Nanobody mutations against a DUF7673 domain-containing protein

The target is a DUF7673 domain-containing protein from Pseudomonadota.

Target sequence: MSLIPDHGGELEGMRRRKSESTAKGGKAFLRLLSLAEAGDSGQHHTVARFIASTYKGQDFPYDLYNLRLVDVAIGDDMLTRLDALRWAQVDLHTLVTDGDQRIRAVLTRWDI

Starting nanobody, numbered sequentially along the chain: EVQLVESGGGLVQAGGSLRLSCVASGIGANLEFAAWYRQPPGNERDWVATIYGRVTFYADSVKGRFTVSRDNAKNTLYLQMNSLEPEDTATYYCWDLDRDIWGQGTLVTVSS

Predicted structure:
């Protein structure tokens, strides 16, 4: 009887990675959304455009050089949000109370 | 469940100072990402200040007069308000950006 290679450890590790990324991404998204709802200056506008791009990317393409224009804590959250985006487990705005409405208000606020 | 309780509001003459506190309690409570908002009588809620990890942001109307700070040992967010103006009259709310929860508010009245 031959042994079949055990892929269970790798598959379990990937599931944990996806789950952790989605959870951290949801919190990062909520924090970034809150920043975009506030403020009246450059970094808040940059975050608002990022929110738009992760909501409907074809409608709102994003200039990746904007990652260099924000404070490190904000940039880290943008990267955390993007990490969750690639796994596509859930639309993160559905994890936030009134998320769709809040994003649409942000788009209006910043004329995006 | 995390709860936020604001305190320190009251009546103060224009030019005076007040220090507001927001105490977070409950399992896992912290205020690493938090904000102050205010609602003037008969008006919508306005953003005041945000602490985002180690960085802080302020609305233009309060910049230079208000300072947000955090005491991690006490799970307490502070808003030091100096050079108060009658336009600062409002109910001040603390917001936990990670948990999307608000406190009940504390009333600040600035008399001319």
């Amino acid at each position: 009887m031959s042994l079949i290679p055990d892929h269970g450890g790798e598959l379990e590790g990937m599931r944990r990675r996806k789950s952790e990324s989605t959870a951290k991404g949801g919190k990062a998204f909520l924090r970034l959304l809150s920043l975009a709802e506030a403020g009246d200056s450059g970094q808040h506008h940059t975050v608002a455009r990022f929110i738009a791009s992760t909501y409907k990317g074809q409608d709102f393409p994003y200039d990746l050089y904007n990652l260099r224009l924000v404070d490190v804590a904000i940039g880290d959250d943008m990267l955390t949000r993007l990490d969750a985006l690639r796994w596509a487990q859930v639309d993160l705005h559905t994890l936030v109370t009134d998320g769709d409405q809040r994003i649409r208000a942000v788009l209006t606020r910043w004329d995006i | 469940e995390v709860q936020l309780v604001e305190s320190g509001g009251g009546l103060v003459q224009a030019g005076g100072s007040l220090r507001l506190s927001c105490v977070a309690s409950g399992i896992g409570a912290n205020l690493e990402f938090a904000a102050w908002y205010r609602q003037p009588p008969g008006n919508e809620r306005d953003w005041v200040a945000t602490i985002y990890g180690r960085v802080t942001f302020y609305a233009d109307s309060v910049k230079g007069r208000f300072t947000v700070s955090r005491d991690n040992a006490k799970n307490t967010l502070y808003l030091q308000m100096n050079s108060l103006e009658p336009e600062d009259t409002a109910t001040y709310y603390c917001w936990d950006l990670d948990r999307d929860i608000w406190g009940q508010g504390t009333l600040v009245t600035v008399s001319s």

Every structure and outcome here is a computed prediction, and none is a laboratory measurement.

Trial 1. W95Y likely makes the binder a much looser one than the template, the best design so far. The binder's Trp95, in CDR3, rests against the target's helical Ser34. With tyrosine there, no reliable binding pose emerges, which suggests that a smaller aromatic ring cannot replace the broad indole surface.

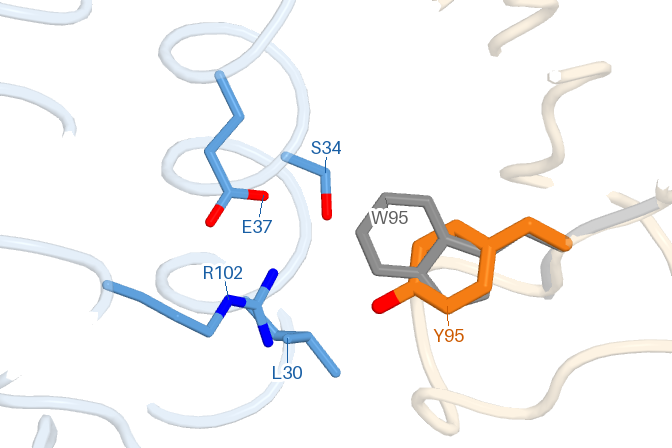
W95Y overlaid on the template's pose near Ser34 and Glu37, with the old side chain gray, the new one orange and target residues blue. Each close-up shows one of several predicted models, with close polar atoms joined by dashes; the text goes by what most predictions agree on, which may be fewer bonds.

Trial 2. It would seem that F57S leaves predicted affinity far lower. The binder's Phe57, in CDR2, lies against the target's Leu35, Gln43, His44 and Ile74, and the serine variant finds no dependable pose. A small polar side chain presumably leaves this partly hydrophobic patch uncovered.

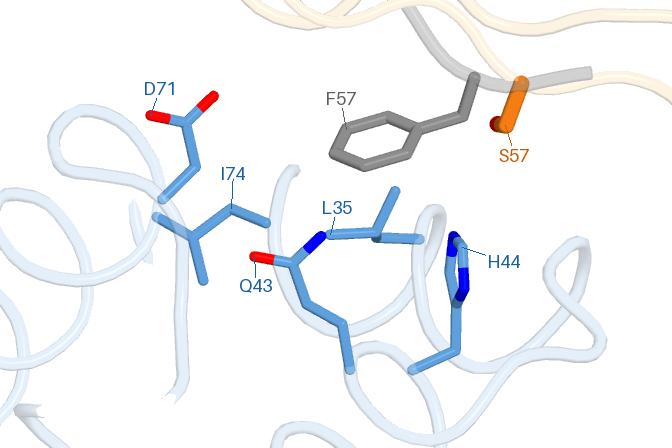
F57S with the target's Leu35, Gln43, His44 and Ile74.

Trial 3. Carrying R99H/D100L, the binder forms a predicted interaction that roughly matches the template's. In CDR3, Arg99 only grazes the target's Leu30, and His99 makes no lasting contact. Asp100 gives up a salt bridge with the target's Arg102, while Leu100 settles against Leu30, and the binder's Trp95 loses its packing on Ser34. Gains and losses may cancel, and the salt bridge appears dispensable. The template stays unchanged.

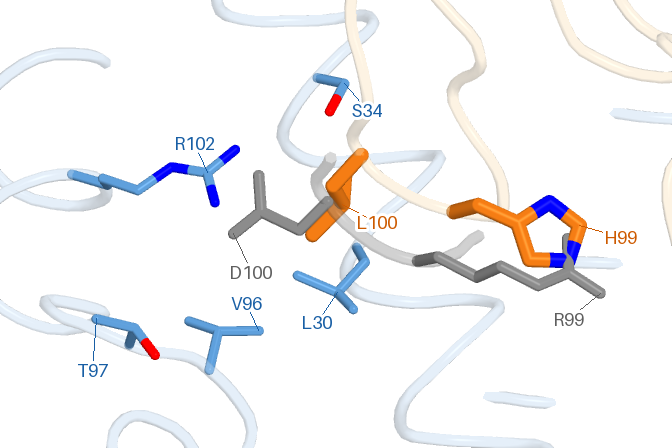
R99H/D100L with the target's Leu30, Ser34 and Arg102.

Trial 4. Relative to the template, Y52F/D100G greatly weakens the modelled association. The binder's Tyr52, in CDR2, contacts the target's Arg31, Leu35, Ala73, Ile74 and Asp77, and hydrogen-bonds to Asp77. Phenylalanine lacks the hydroxyl, glycine removes the bridge to Arg102, and no trustworthy pose remains. Trial 3 tolerates losing that bridge, so the hydroxyl is a suspect, although glycine could also loosen CDR3.

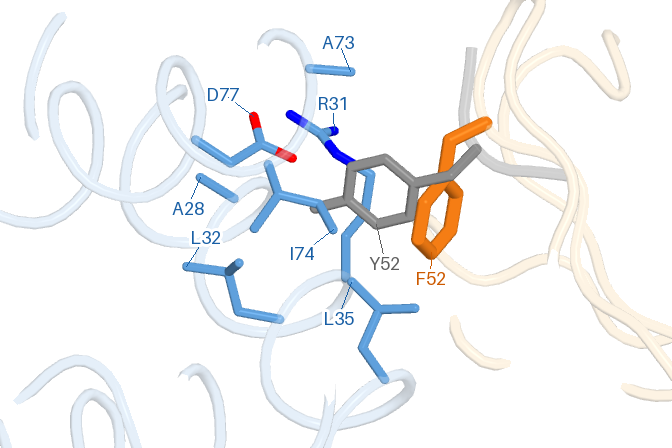
Y52F overlaid on the template's pose near the target's Arg31, Leu35 and Asp77.

Trial 5. When W95D/L97Q is introduced into the template, predicted binding is severely weakened. The binder's Trp95 and Leu97 both cover the target's Ser34, and the variant cannot be placed with confidence. Exchanging two largely nonpolar side chains for polar ones probably makes this surface costly to bury, but their shares cannot be separated.

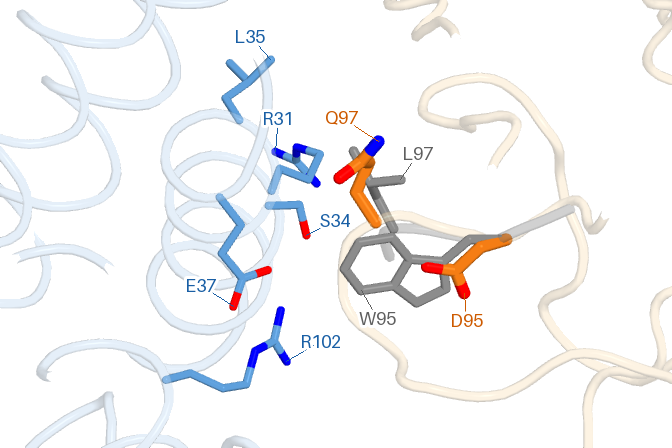
W95D/L97Q overlaid on the template's pose near the target's Ser34 and Glu37.

Trial 6. F33W/L97I likely makes the binder a much tighter one. In CDR1, Trp33 lies against the target's Arg31, as phenylalanine did. Ile97 keeps leucine's contact with Ser34 and also reaches the target's Leu30 and Arg31, while the binder's Asp100 loses its bridge to Arg102. A larger ring against the arginine, a better fit of branched isoleucine on the helix, or both could explain the gain. This variant becomes the template.

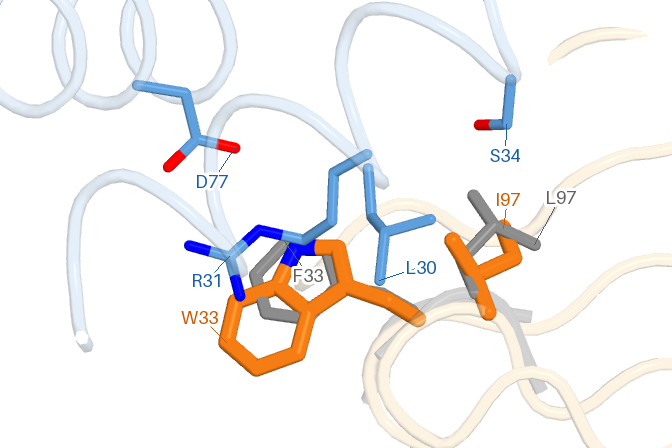
F33W/L97I with the target's Leu30, Arg31 and Ser34.

Trial 7. It would seem that Y52M/I97T leaves computed affinity much lower. Methionine has neither the ring nor the hydroxyl that Tyr52 presents to the target around Asp77. Threonine keeps the branching of Ile97 but offers less nonpolar surface to the target's Leu30, Arg31 and Ser34. Either change might account for the lack of a credible pose.

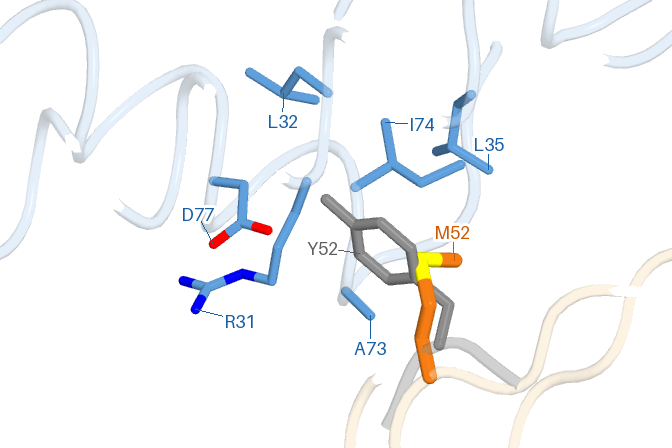
Y52M overlaid on the template's pose near the target's Leu35, Ile74 and Asp77.

Trial 8. Carrying D98Y/D100W, the binder forms a predicted interaction far weaker than the template's. Asp98, in CDR3, makes a salt bridge with the target's Arg31 and a backbone hydrogen bond to its Lys27, whereas Asp100 now just brushes the target's Thr97 and Arg102. With bulky aromatics replacing both acids, no settled pose appears. Position 98 seems to have more to lose.

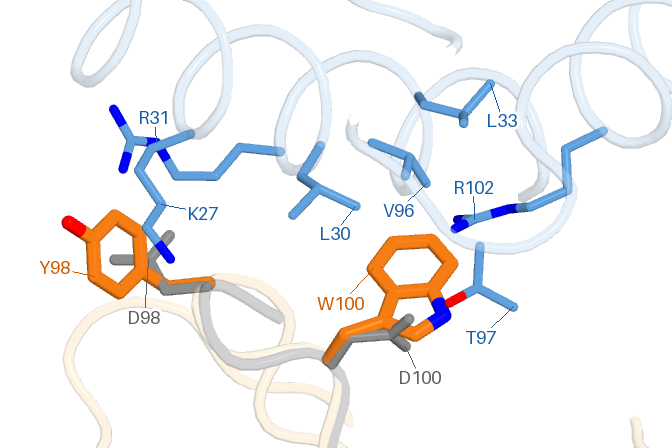
D98Y/D100W overlaid on the template's pose near the target's Lys27, Arg31 and Arg102.

Trial 9. Relative to the template, D98Y alone sharply weakens the modelled association. Again there is no reliable pose, so this mutation is enough to produce a loss like that of trial 8. Tyrosine cannot form the salt bridge with the target's Arg31, and a short acid plausibly suits the basic Lys27 and Arg31 better than a large neutral ring does.

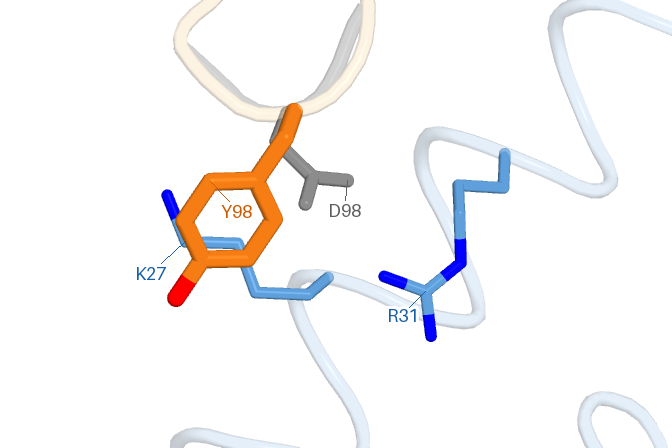
D98Y overlaid on the template's pose near the target's Lys27 and Arg31.

Trial 10. When T50E/D98N is introduced into the template, predicted binding is greatly weakened. The binder's Thr50, in CDR2, lightly touches the target's Leu35, so glutamate puts a charge beside a hydrophobic residue. Asparagine preserves the shape of Asp98 but removes the charge that pairs with Arg31. No convincing pose survives, and either mutation could be responsible.

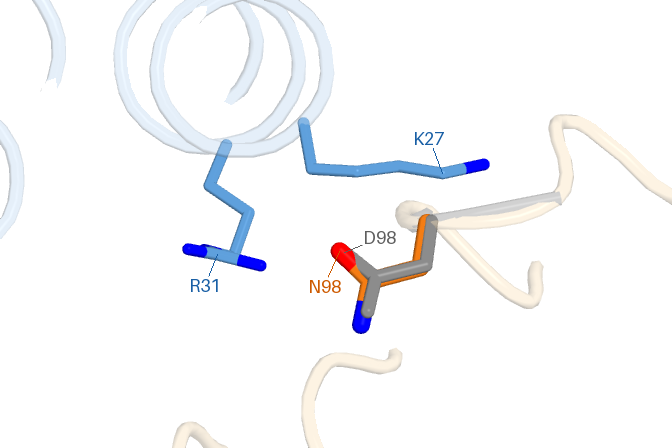
D98N overlaid on the template's pose near the target's Lys27 and Arg31.

Trial 11. W33E/Y52L likely makes the binder much looser than the template. Both original rings, Trp33 and Tyr52, lie against the target's Arg31, and leucine also cannot supply the hydrogen bond to Asp77. Glutamate could in principle pair with the arginine, yet the variant has no dependable pose. Lost aromatic packing is a reasonable explanation, though neither mutation is isolated.

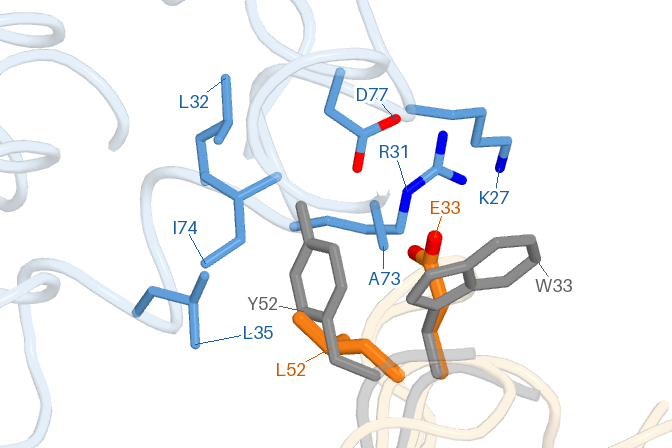
W33E/Y52L overlaid on the template's pose near the target's Arg31, Leu35 and Asp77.

Trial 12. It would seem that F57V/D98E leaves predicted affinity far lower. The binder adopts a different pose. Where Phe57 covered the target's Leu35, His44 and Ile74, Val57 merely skims its Gln89 and Val90. Glu98 forms a salt bridge with the target's Lys27 instead of Arg31. Keeping a negative charge is apparently not enough when the acid lengthens and the ring is lost together.

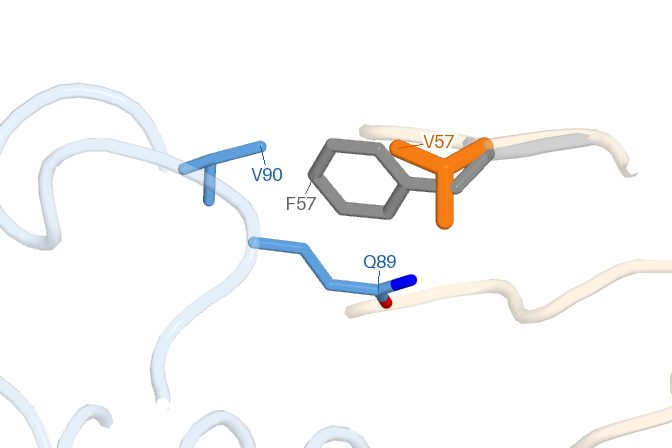
F57V, with the template overlaid on the variant's pose, near the target's Gln89 and Val90.

Trial 13. Carrying Y52W, the binder forms a modelled interaction much weaker than the template's. This single mutation leaves no trustworthy pose, so being aromatic is not sufficient at position 52. Tryptophan may be too wide for the site by the target's Arg31, Leu35, Ala73 and Ile74, and it has no hydroxyl for Asp77.

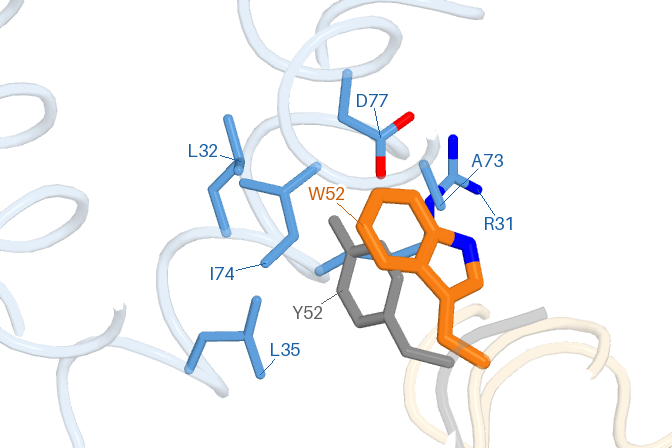
Y52W overlaid on the template's pose near the target's Arg31, Leu35, Ile74 and Asp77.

Trial 14. Relative to the template, W33Y strengthens the predicted association. The binder's Tyr33 lies against the target's Arg31 just as tryptophan did, so the contacts do not explain the gain. Both rings suit an arginine neighbour, and tyrosine may simply fit better. This variant becomes the template, with Ile97 retained.

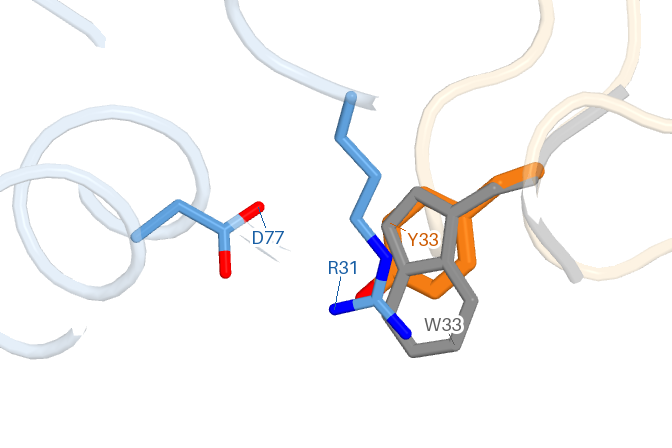
W33Y with the target's Arg31 and Asp77.

Trial 15. When Y52V is introduced into the template, computed binding is drastically weakened. Valine is probably too short to reproduce the packing of Tyr52, its side chain cannot hydrogen-bond to the target's Asp77, and no credible pose results. Every replacement tried here fits the inference that the site needs both tyrosine's shape and its hydroxyl.

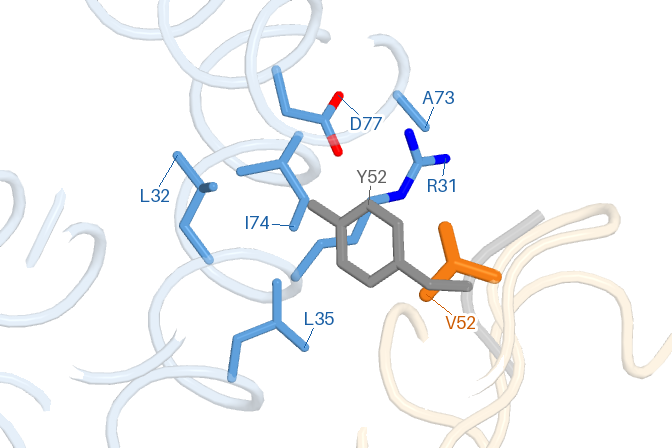
Y52V overlaid on the template's pose near the target's Leu35, Ile74 and Asp77.

Trial 16. F57I/D98S likely makes the binder far looser than the template. The pose shifts, and Ile57 only grazes the target's Gln89 and Val90, away from the Leu35, His44 and Ile74 patch that phenylalanine covered. Ser98 hydrogen-bonds to the target's Lys27, and the bridge to Arg31 is gone. As in trial 12, the ring and the aspartate are lost together, so neither can take the blame alone.

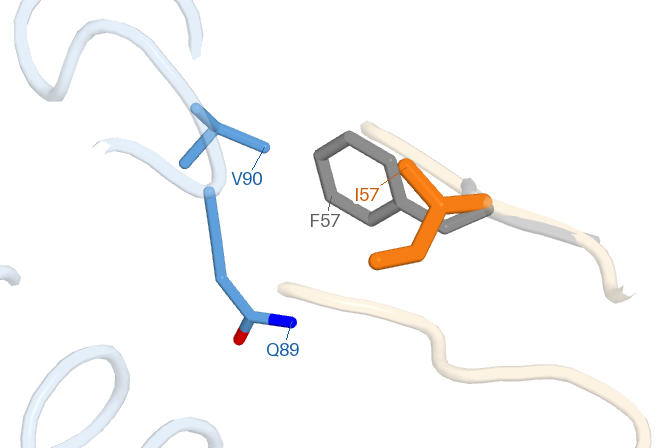
F57I, with the template overlaid on the variant's pose, near the target's Gln89 and Val90.

The best design overall comes from trial 14 and differs from the start by F33Y/L97I. It is predicted to bind far better than the starting nanobody, with a confidently modelled interface.

Final sequence: EVQLVESGGGLVQAGGSLRLSCVASGIGANLEYAAWYRQPPGNERDWVATIYGRVTFYADSVKGRFTVSRDNAKNTLYLQMNSLEPEDTATYYCWDIDRDIWGQGTLVTVSS

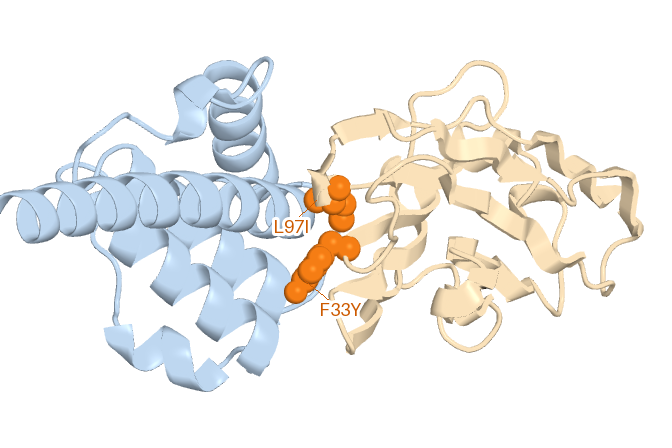
The final complex, with the target pale blue, the binder pale orange and the side chains changed by F33Y/L97I as orange spheres.

The predictions favor a binder that surrounds the target's Arg31 with an aromatic ring at position 33, tyrosine doing better than tryptophan, an aspartate at 98 for the salt bridge, and isoleucine at 97. They also favor Tyr52 for packing and its hydrogen bond to the target's Asp77, Phe57 over the target's Leu35, His44 and Ile74, and Trp95 against its Ser34. The binder's framework Trp47 contacts the target's Ala38, Gly39 and His44, and its Asp60 sits near the like-charged Asp40 of the target, but neither is tested.

Binder positions 99 and 100 look more tolerant, and the bridge to Arg102 seems unnecessary. The predictions argue against replacing Tyr52 or Trp95, even with another aromatic, and against shrinking Phe57. Variants that alter Asp98, or put polar side chains at 97 or glutamate at 33 or 50, also fare poorly, although most of that evidence comes from paired mutations.